Side-chain requirements of a nanobody against a DUF6503 family protein

The target is a DUF6503 family protein from Bacteroidota, or possibly one domain of it: MMQKLLDPGLNYEYLGEASFNEREYHTIKITFNQIGDKPTDIYQIYLNKETLLVDRFLFTVADKGVMDTPLLMEIKYEEIEGKLIPSHRRYKKSSWDANVIDAPWIEVKWSDIRFNNDLTIEDLEKSQ

The starting binder is a nanobody (VHH) of 119 residues: EVQLVESGGGLVQPGGSLRLSCAASGRTFGINPVGWFRQAPGQEREFVALIFWNGGITDYSDSAKGRFTISRDNAKNTVYLQMNSLKPEDTGVYFCAALDILNRFKRYWGQGTQVTVSS

In silico complex, binder last:
């Protein structure tokens, strides 16, 4: 372990910088300490250098066997009444370099998930 | 829930120094990235500096490099911005921001502290 974090149930690795559509990002890999034999998820987040927002991240769904190829989540933010709201989310299969497959996105709109913006397992299953 | 409170702003002459503080309450910063942004009147909020966990990785805007230093004291749950060689262009409201990775990557802001560099 090259670095230990203040929250020991999680592991963080800085992967360097990345660019997408003229936006610059810090890239961070997040893994979880394994407890027992259950597989754990991997996240790779893209932290926008100008905003400190995560508008893109790659993730696995270990409980559903989605480990070989991650999903890419994209999040669009809109300012509504002085608050920045994640108004639109979409995801599909991707490489770990965030190169998505040639297929339609699975769209998750604000109006489709009341004011709780949680990604659910059911949403991920529909991405197939 | 994280609440962020900035302090240390003020009026300073060009060439002077200030040290800003950002203290978190409710929950510790923990492993979350913490940054400083600034906003001059009539302009968009712009990035100044960012520090990751343990202080091993930092990032600075071009205007901050060589003059500003971001650091964190995990025992005090506080992040600092040491600003040296201040210029009138550094005038603005300085905001602390933290990313809450464990809460769906939600970004939190403090209320800001005013920095004025004027002769």

The site consists mainly of strands bearing aromatic and aliphatic side chains, bordered by a loop running from target K49 to V54. In the starting design, CDR1 and CDR2 lie over target Y12, Y14, H26, I28 and L47. CDR3 covers target L10, I45, V54 and F57, while binder F37 and R107 meet the loop. Numbering is sequential along each chain and follows no antibody scheme.

All structures and outcomes here are computed predictions, and no binding has been measured. Each variant is made from, and compared with, the best design so far, called the template.

The I57->L variant, in CDR2, is classified as strongly affinity-reducing in the prediction. Leucine rests against target Y14 just as isoleucine does, but the binder's pose shifts. Moving the side-chain branch may disturb the fit, although the unchanged partner does not explain so large a loss.

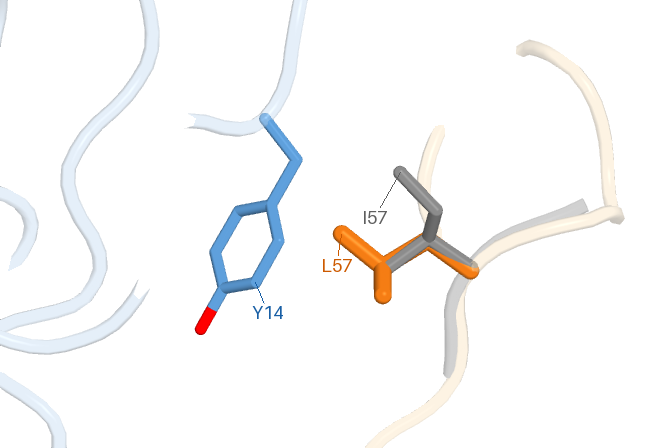
I57->L beside target Y14, with the old binder laid onto the new pose; the old side chain is gray, the new one orange and target residues blue. Throughout, dashed lines are the polar contacts of just the one model drawn; the discussion ignores those that don't recur across predictions.

For W53->F, also in CDR2, predicted binding holds steady. Tryptophan spans target L5, Y12, E13 and I28, whereas phenylalanine reaches only Y12. The wider coverage of the indole ring apparently adds little, but the edit brings no gain and the template keeps W53.

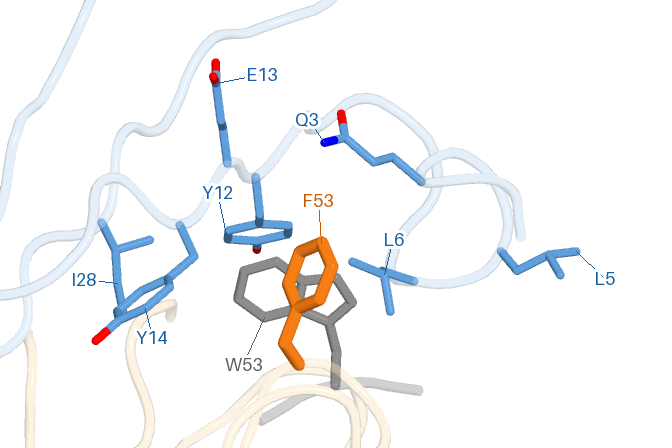
W53->F among target L5, Y12, E13 and I28.

In CDR3, R104->I is predicted to make the nanobody bind the target better. Arginine only grazes target D118, while isoleucine settles on target I45, V54 and F57. As the pose shifts, binder F105 leaves target I45 and V54 for I75 and P86, and binder I101 gains target I30. The likely benefit is that two neighbouring hydrophobic side chains now cover more nonpolar surface than one did. This variant becomes the template.

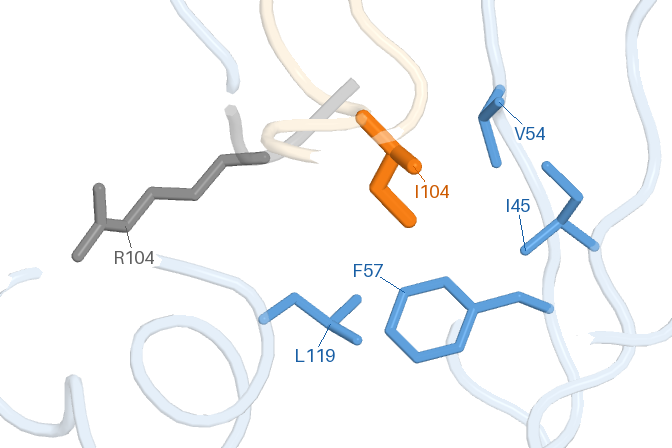
R104->I with target I45, V54 and F57, the old binder laid onto the new pose.

With F105->Y, computed binding is improved relative to the template. The ring keeps its contacts with target I75, Y77, P86 and R89, gives up target F57, and forms a hydrogen bond to R89. Tyrosine plausibly suits a position where nonpolar surface meets a charged group. The edit is carried forward.

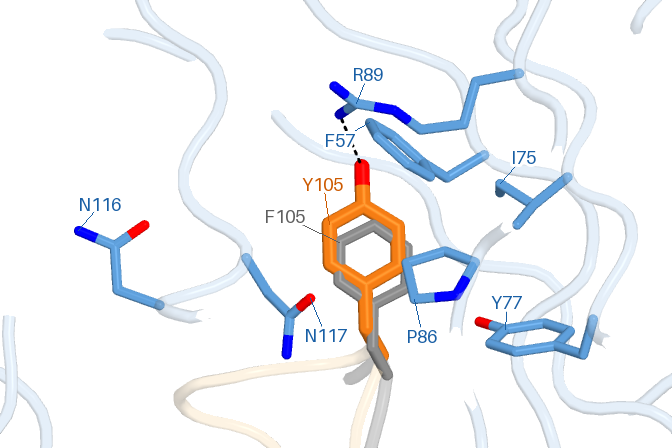
F105->Y among target F57, I75, Y77, P86 and R89.

The CDR2 edit F52->L is classed as affinity-neutral in the prediction. Leucine holds target Y14 and I28 but no longer reaches H26 or L47. Elsewhere, binder W53 gains target Y14 and binder D59 gains target K49, while binder I31 loses target L5. These changes may offset one another, and the template stays as it is.

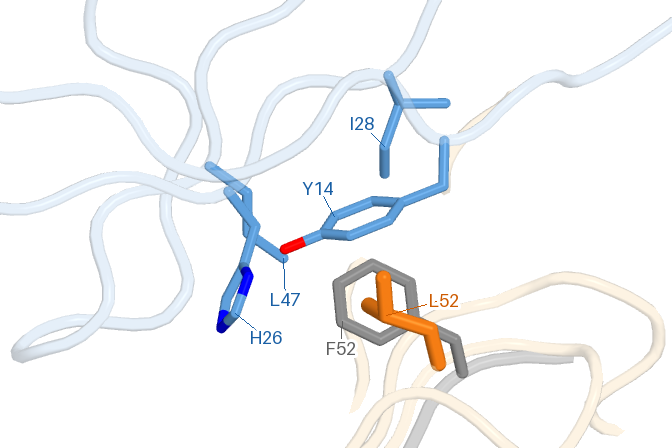
F52->L with target Y14, H26, I28 and L47.

When F29->S, F52->L, I57->M and I101->V are made together, predicted binding improves. Binder L52 lies on target Y12, Y14 and I28, and methionine extends from target Y14 to H26, which the former phenylalanine touched. Valine preserves the contacts with target Y12 and I30, and position 29 has no stable partner before or after. The pose moves, bringing binder N32 onto target Y12 as binder W53 leaves it, and contacts from binder I31 to target L5 and binder F37 to target T51 disappear. This variant alone cannot assign credit, and all four edits enter the template.

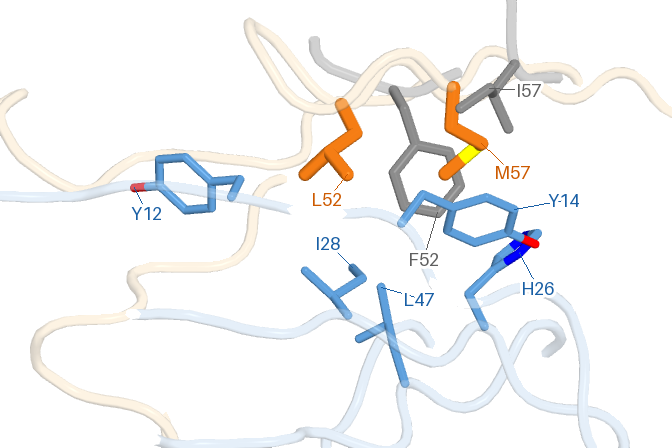
F52->L and I57->M with target Y12, Y14, H26, I28 and L47.

The CDR1 edit R27->Q is expected to make the nanobody bind worse. Neither residue has a lasting contact with the target, so although the pose shifts, the contacts leave the loss unexplained.

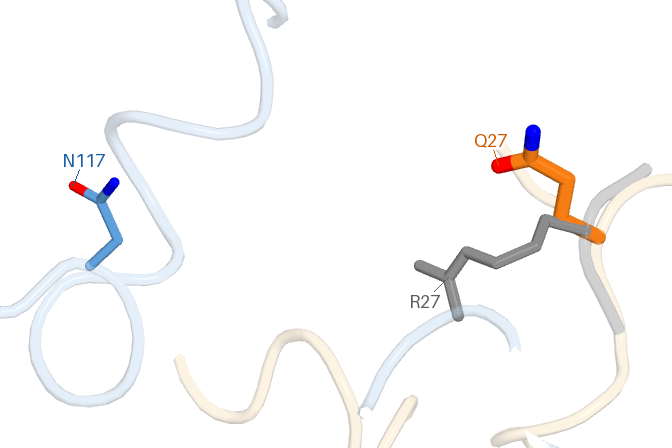
R27->Q shown with target N117.

With binder L52->I, computed binding is greatly weakened relative to the template. Isoleucine keeps target Y14 and I28 but exchanges Y12 for H26, while binder N54 picks up target Y12 and binder Y105 picks up target L119. Since phenylalanine and leucine are both tolerated here, branching next to the backbone is a likelier problem than size.

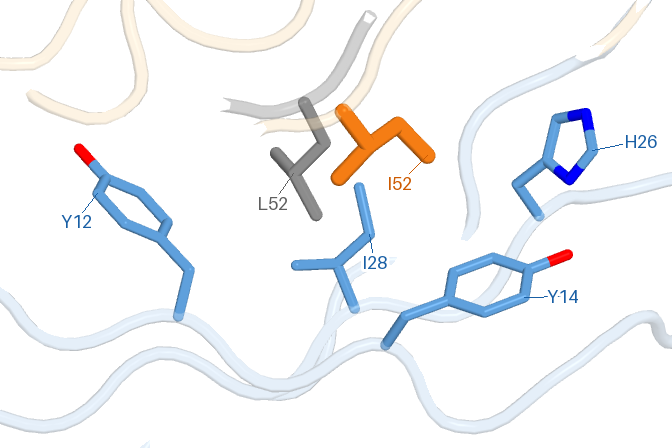
Binder L52->I among target Y12, Y14, H26 and I28.

The reversion Y105->F is predicted to be affinity-neutral. The hydrogen bond to target R89 is lost, and in a shifted pose the ring moves to target Y43, I45, V54 and F57. Binder F37, F47 and L99 gain target T51, E50 and L47, respectively, while binder V101 loses target Y12. This alternative packing seems to compensate, so the earlier advantage of tyrosine appears to depend on context. The template retains Y105.

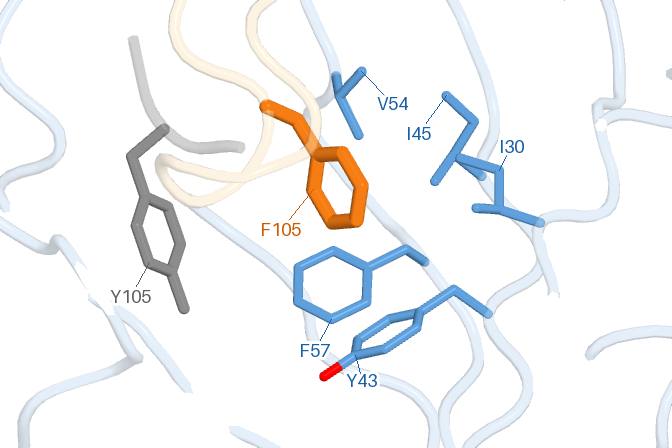
Y105->F with target Y43, I45, V54 and F57, the old binder laid onto the new pose.

For G55->S, A97->P, I104->E and Y105->Q together, predicted binding deteriorates sharply. The variant cannot be placed reliably on the target, so its contacts are unknown. In the template, G55 and A97 hardly meet the target, whereas I104 covers target V54 and F57 and Y105 covers target I75, P86 and R89. Polar replacements would suit that largely hydrophobic surface poorly, but proline could also distort CDR3 and serine could strain CDR2. No single edit can be blamed.

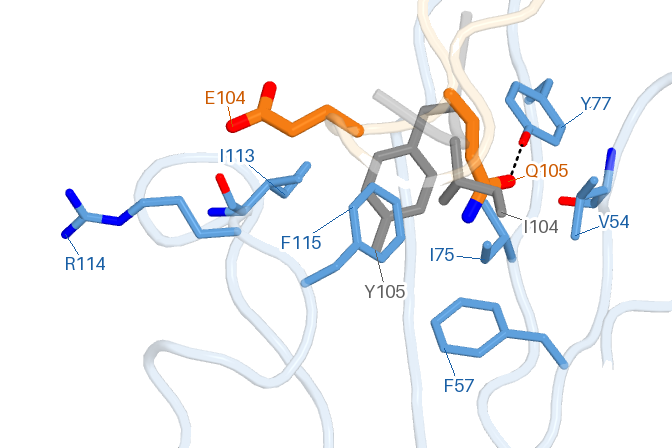
Y105->Q and I104->E shown with target V54, F57, I75 and Y77.

With L99->F in CDR3, the nanobody is expected to bind about as well as before. Phenylalanine adds target I30 and I45 to the existing contact with V54. Binder V101 trades target Y12 for L10, and binder I104 and R107 gain packing against target Y43 and T51, respectively. There appears to be room for a ring but no net benefit, and leucine stays.

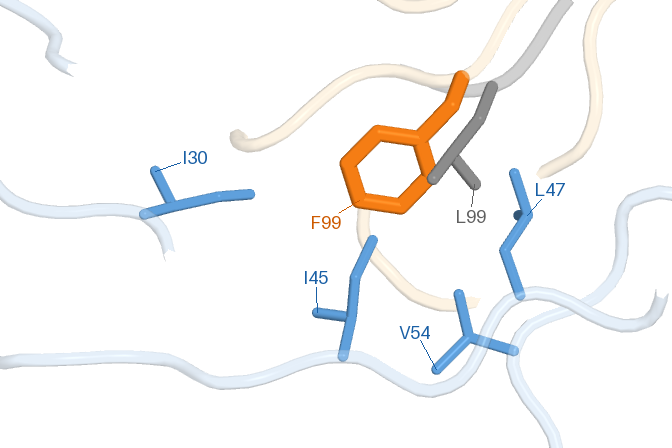
L99->F among target I30, I45, L47 and V54.

For the CDR1 edit P33->F, computed binding is much weaker than that of the template. Proline touches target L47, and phenylalanine reaches I28 and I45 as well. The pose shifts, with binder N32 forming a hydrogen bond to target Y12 and binder V101 losing target I30. The bulky ring may displace its neighbours, or the loop may need the rigidity of proline.

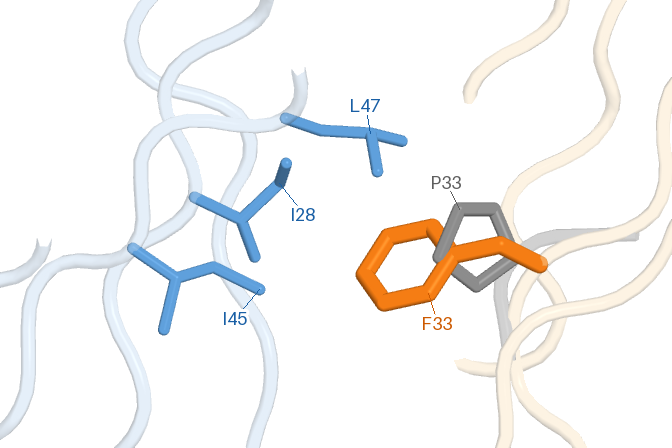
P33->F with target I28, I45 and L47.

The A98->G variant, at the base of CDR3, is classified as neutral for predicted affinity. Both residues merely brush target L52, which suggests that the methyl group contributes little. Binder N103 and Y105 gain target L119 without evident benefit, and the edit is not kept.

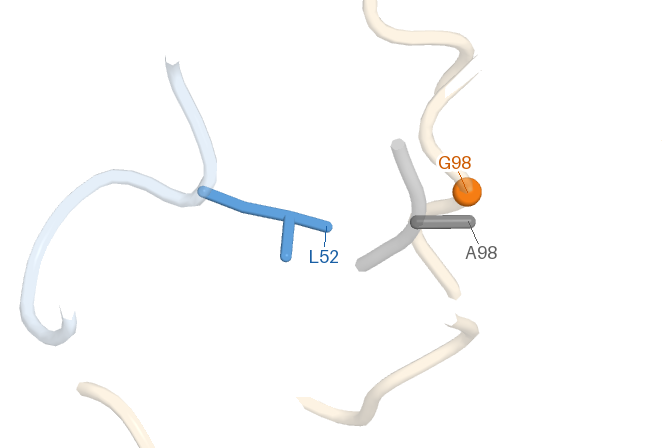
A98->G beside target L52.

On the reversion M57->I, modelled binding deteriorates severely. Isoleucine retains target Y14 but loses H26, and a new contact between binder L50 and target H26 does not make up the difference. This isolates one of the four edits adopted together and shows that methionine matters in the present template, probably because its long, unbranched chain can span both rings.

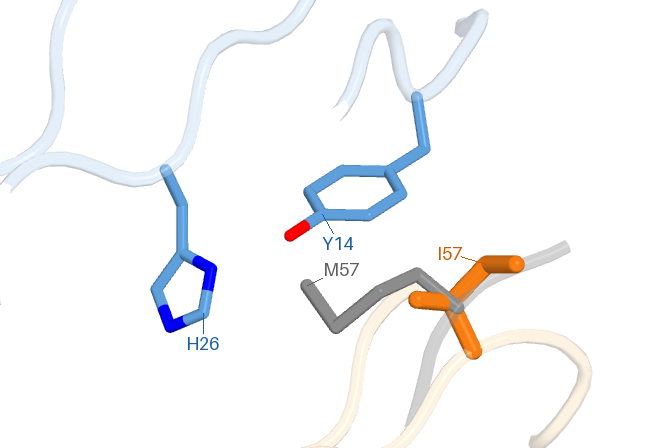
M57->I with target Y14 and H26.

In CDR2, G55->D is predicted to make the nanobody bind far worse. Glycine sits at the fringe of target Y12 and Y14, aspartate only skims Y14, and binder N54 moves against target Y12. These small changes explain little. The loop may need the backbone freedom of glycine, or may tolerate a charge poorly beside the aromatic surface.

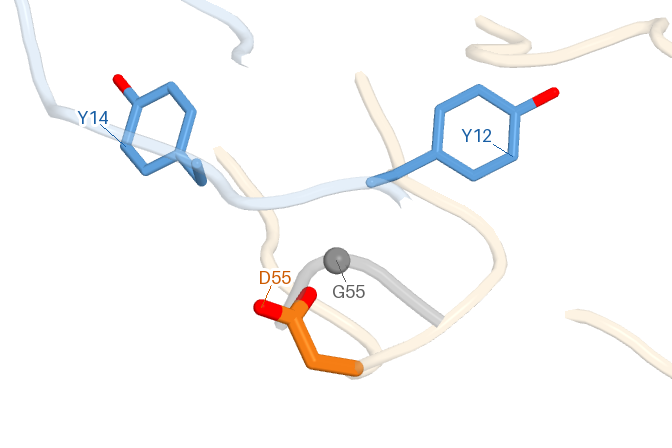
G55->D near target Y12 and Y14.

With the neighbouring edit N54->I, computed binding is greatly weakened relative to the template. Isoleucine lies against target Y12, which asparagine scarcely reaches, so the loss is not explained by a missing contact. Asparagine followed by glycine often supports a tight turn, which a β-branched residue could disrupt.

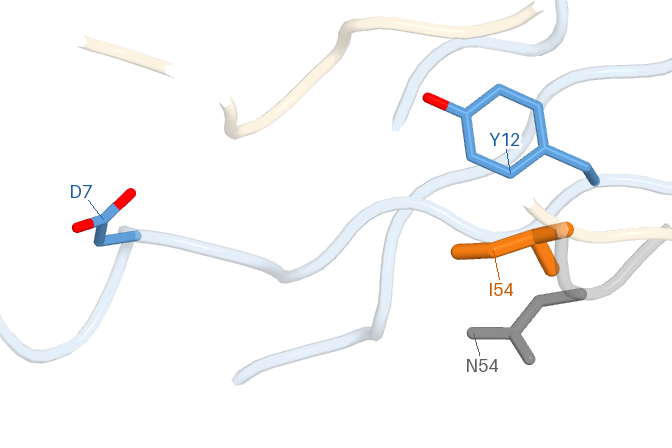
N54->I with target D7 and Y12.

The variant combining N32->L, V101->I, I104->R and Y105->F is predicted to be affinity-reducing. Position 32 keeps target Y12, and position 101 keeps target Y12 and I30. Arginine, however, leaves target V54 and F57 for a marginal approach to I113 and R114. In the shifted pose, binder F105 covers target I45, V54 and F57, the hydrogen bond to target R89 is gone, and binder F37 regains target T51. This resembles the starting arrangement and is consistent with a preference for I104, although the other edits may contribute.

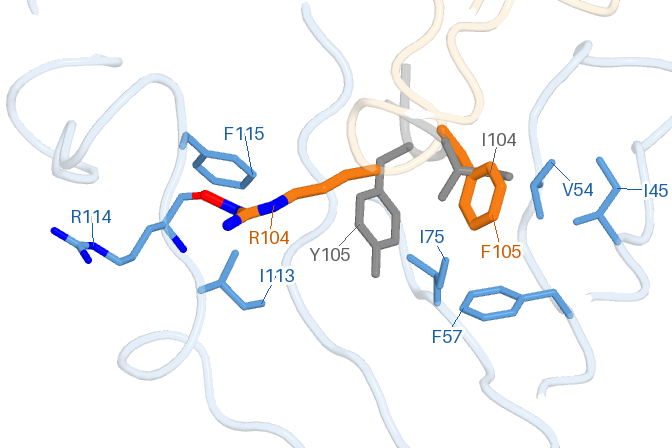
Y105->F and I104->R with target I45, V54, F57, I75, I113 and R114.

For R27->G, predicted binding deteriorates sharply. Position 27 again makes no persistent contact, but binder M57 loses target H26. Since glutamine is also unfavourable, arginine may act indirectly through its charge or the shape of CDR1, though the contacts cannot establish this.

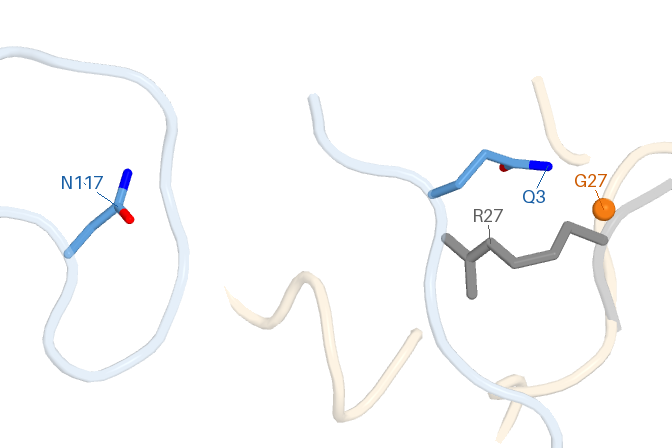
R27->G shown with target Q3 and N117.

The best design overall carries F29->S, F52->L, I57->M, I101->V, R104->I and F105->Y. Its interface is modelled with confidence, and it is predicted to bind far better than the starting nanobody.

Its sequence is: EVQLVESGGGLVQPGGSLRLSCAASGRTSGINPVGWFRQAPGQEREFVALILWNGGMTDYSDSAKGRFTISRDNAKNTVYLQMNSLKPEDTGVYFCAALDVLNIYKRYWGQGTQVTVSS

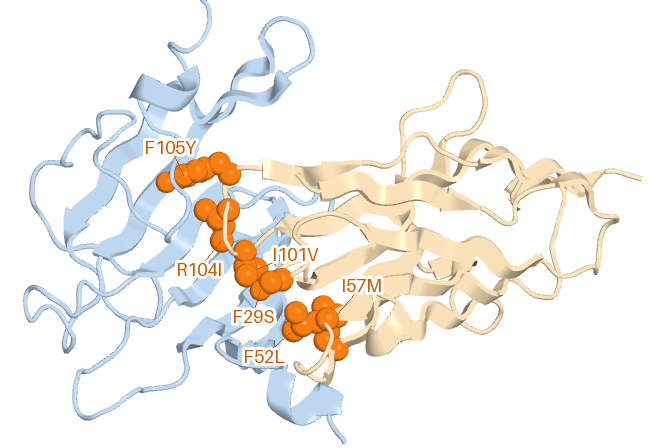
The whole final complex, with the target pale blue, the binder pale orange and the side chains that differ from the start as orange spheres.

The predictions favor a binder that covers two largely hydrophobic areas of this target. In CDR3, they favor isoleucine at 104 against target V54 and F57, followed by an aromatic residue at 105. Tyrosine there reaches target I75 and P86 and hydrogen-bonds to R89, although phenylalanine does about as well in the final background. In CDR2, they favor methionine at 57 across target Y14 and H26, with leucine at 52 over target Y14 and I28, where phenylalanine is comparable in an earlier template. The hydrogen bonds from binder D59 to target H26 and from binder R107 to the backbone of target T51 are present in both the starting and final designs, but their importance is untested.

The predictions disfavor isoleucine at binder positions 52 and 54, branched side chains at 57, a bulky ring at 33 and aspartate at 55. Charged residues at 104 also appear only in poorer designs. Binder R27, N54 and G55 are best retained despite having little direct contact with the target. Added contact alone is a poor guide, since it leaves predicted binding unchanged at position 99 and accompanies large losses at 33 and 54.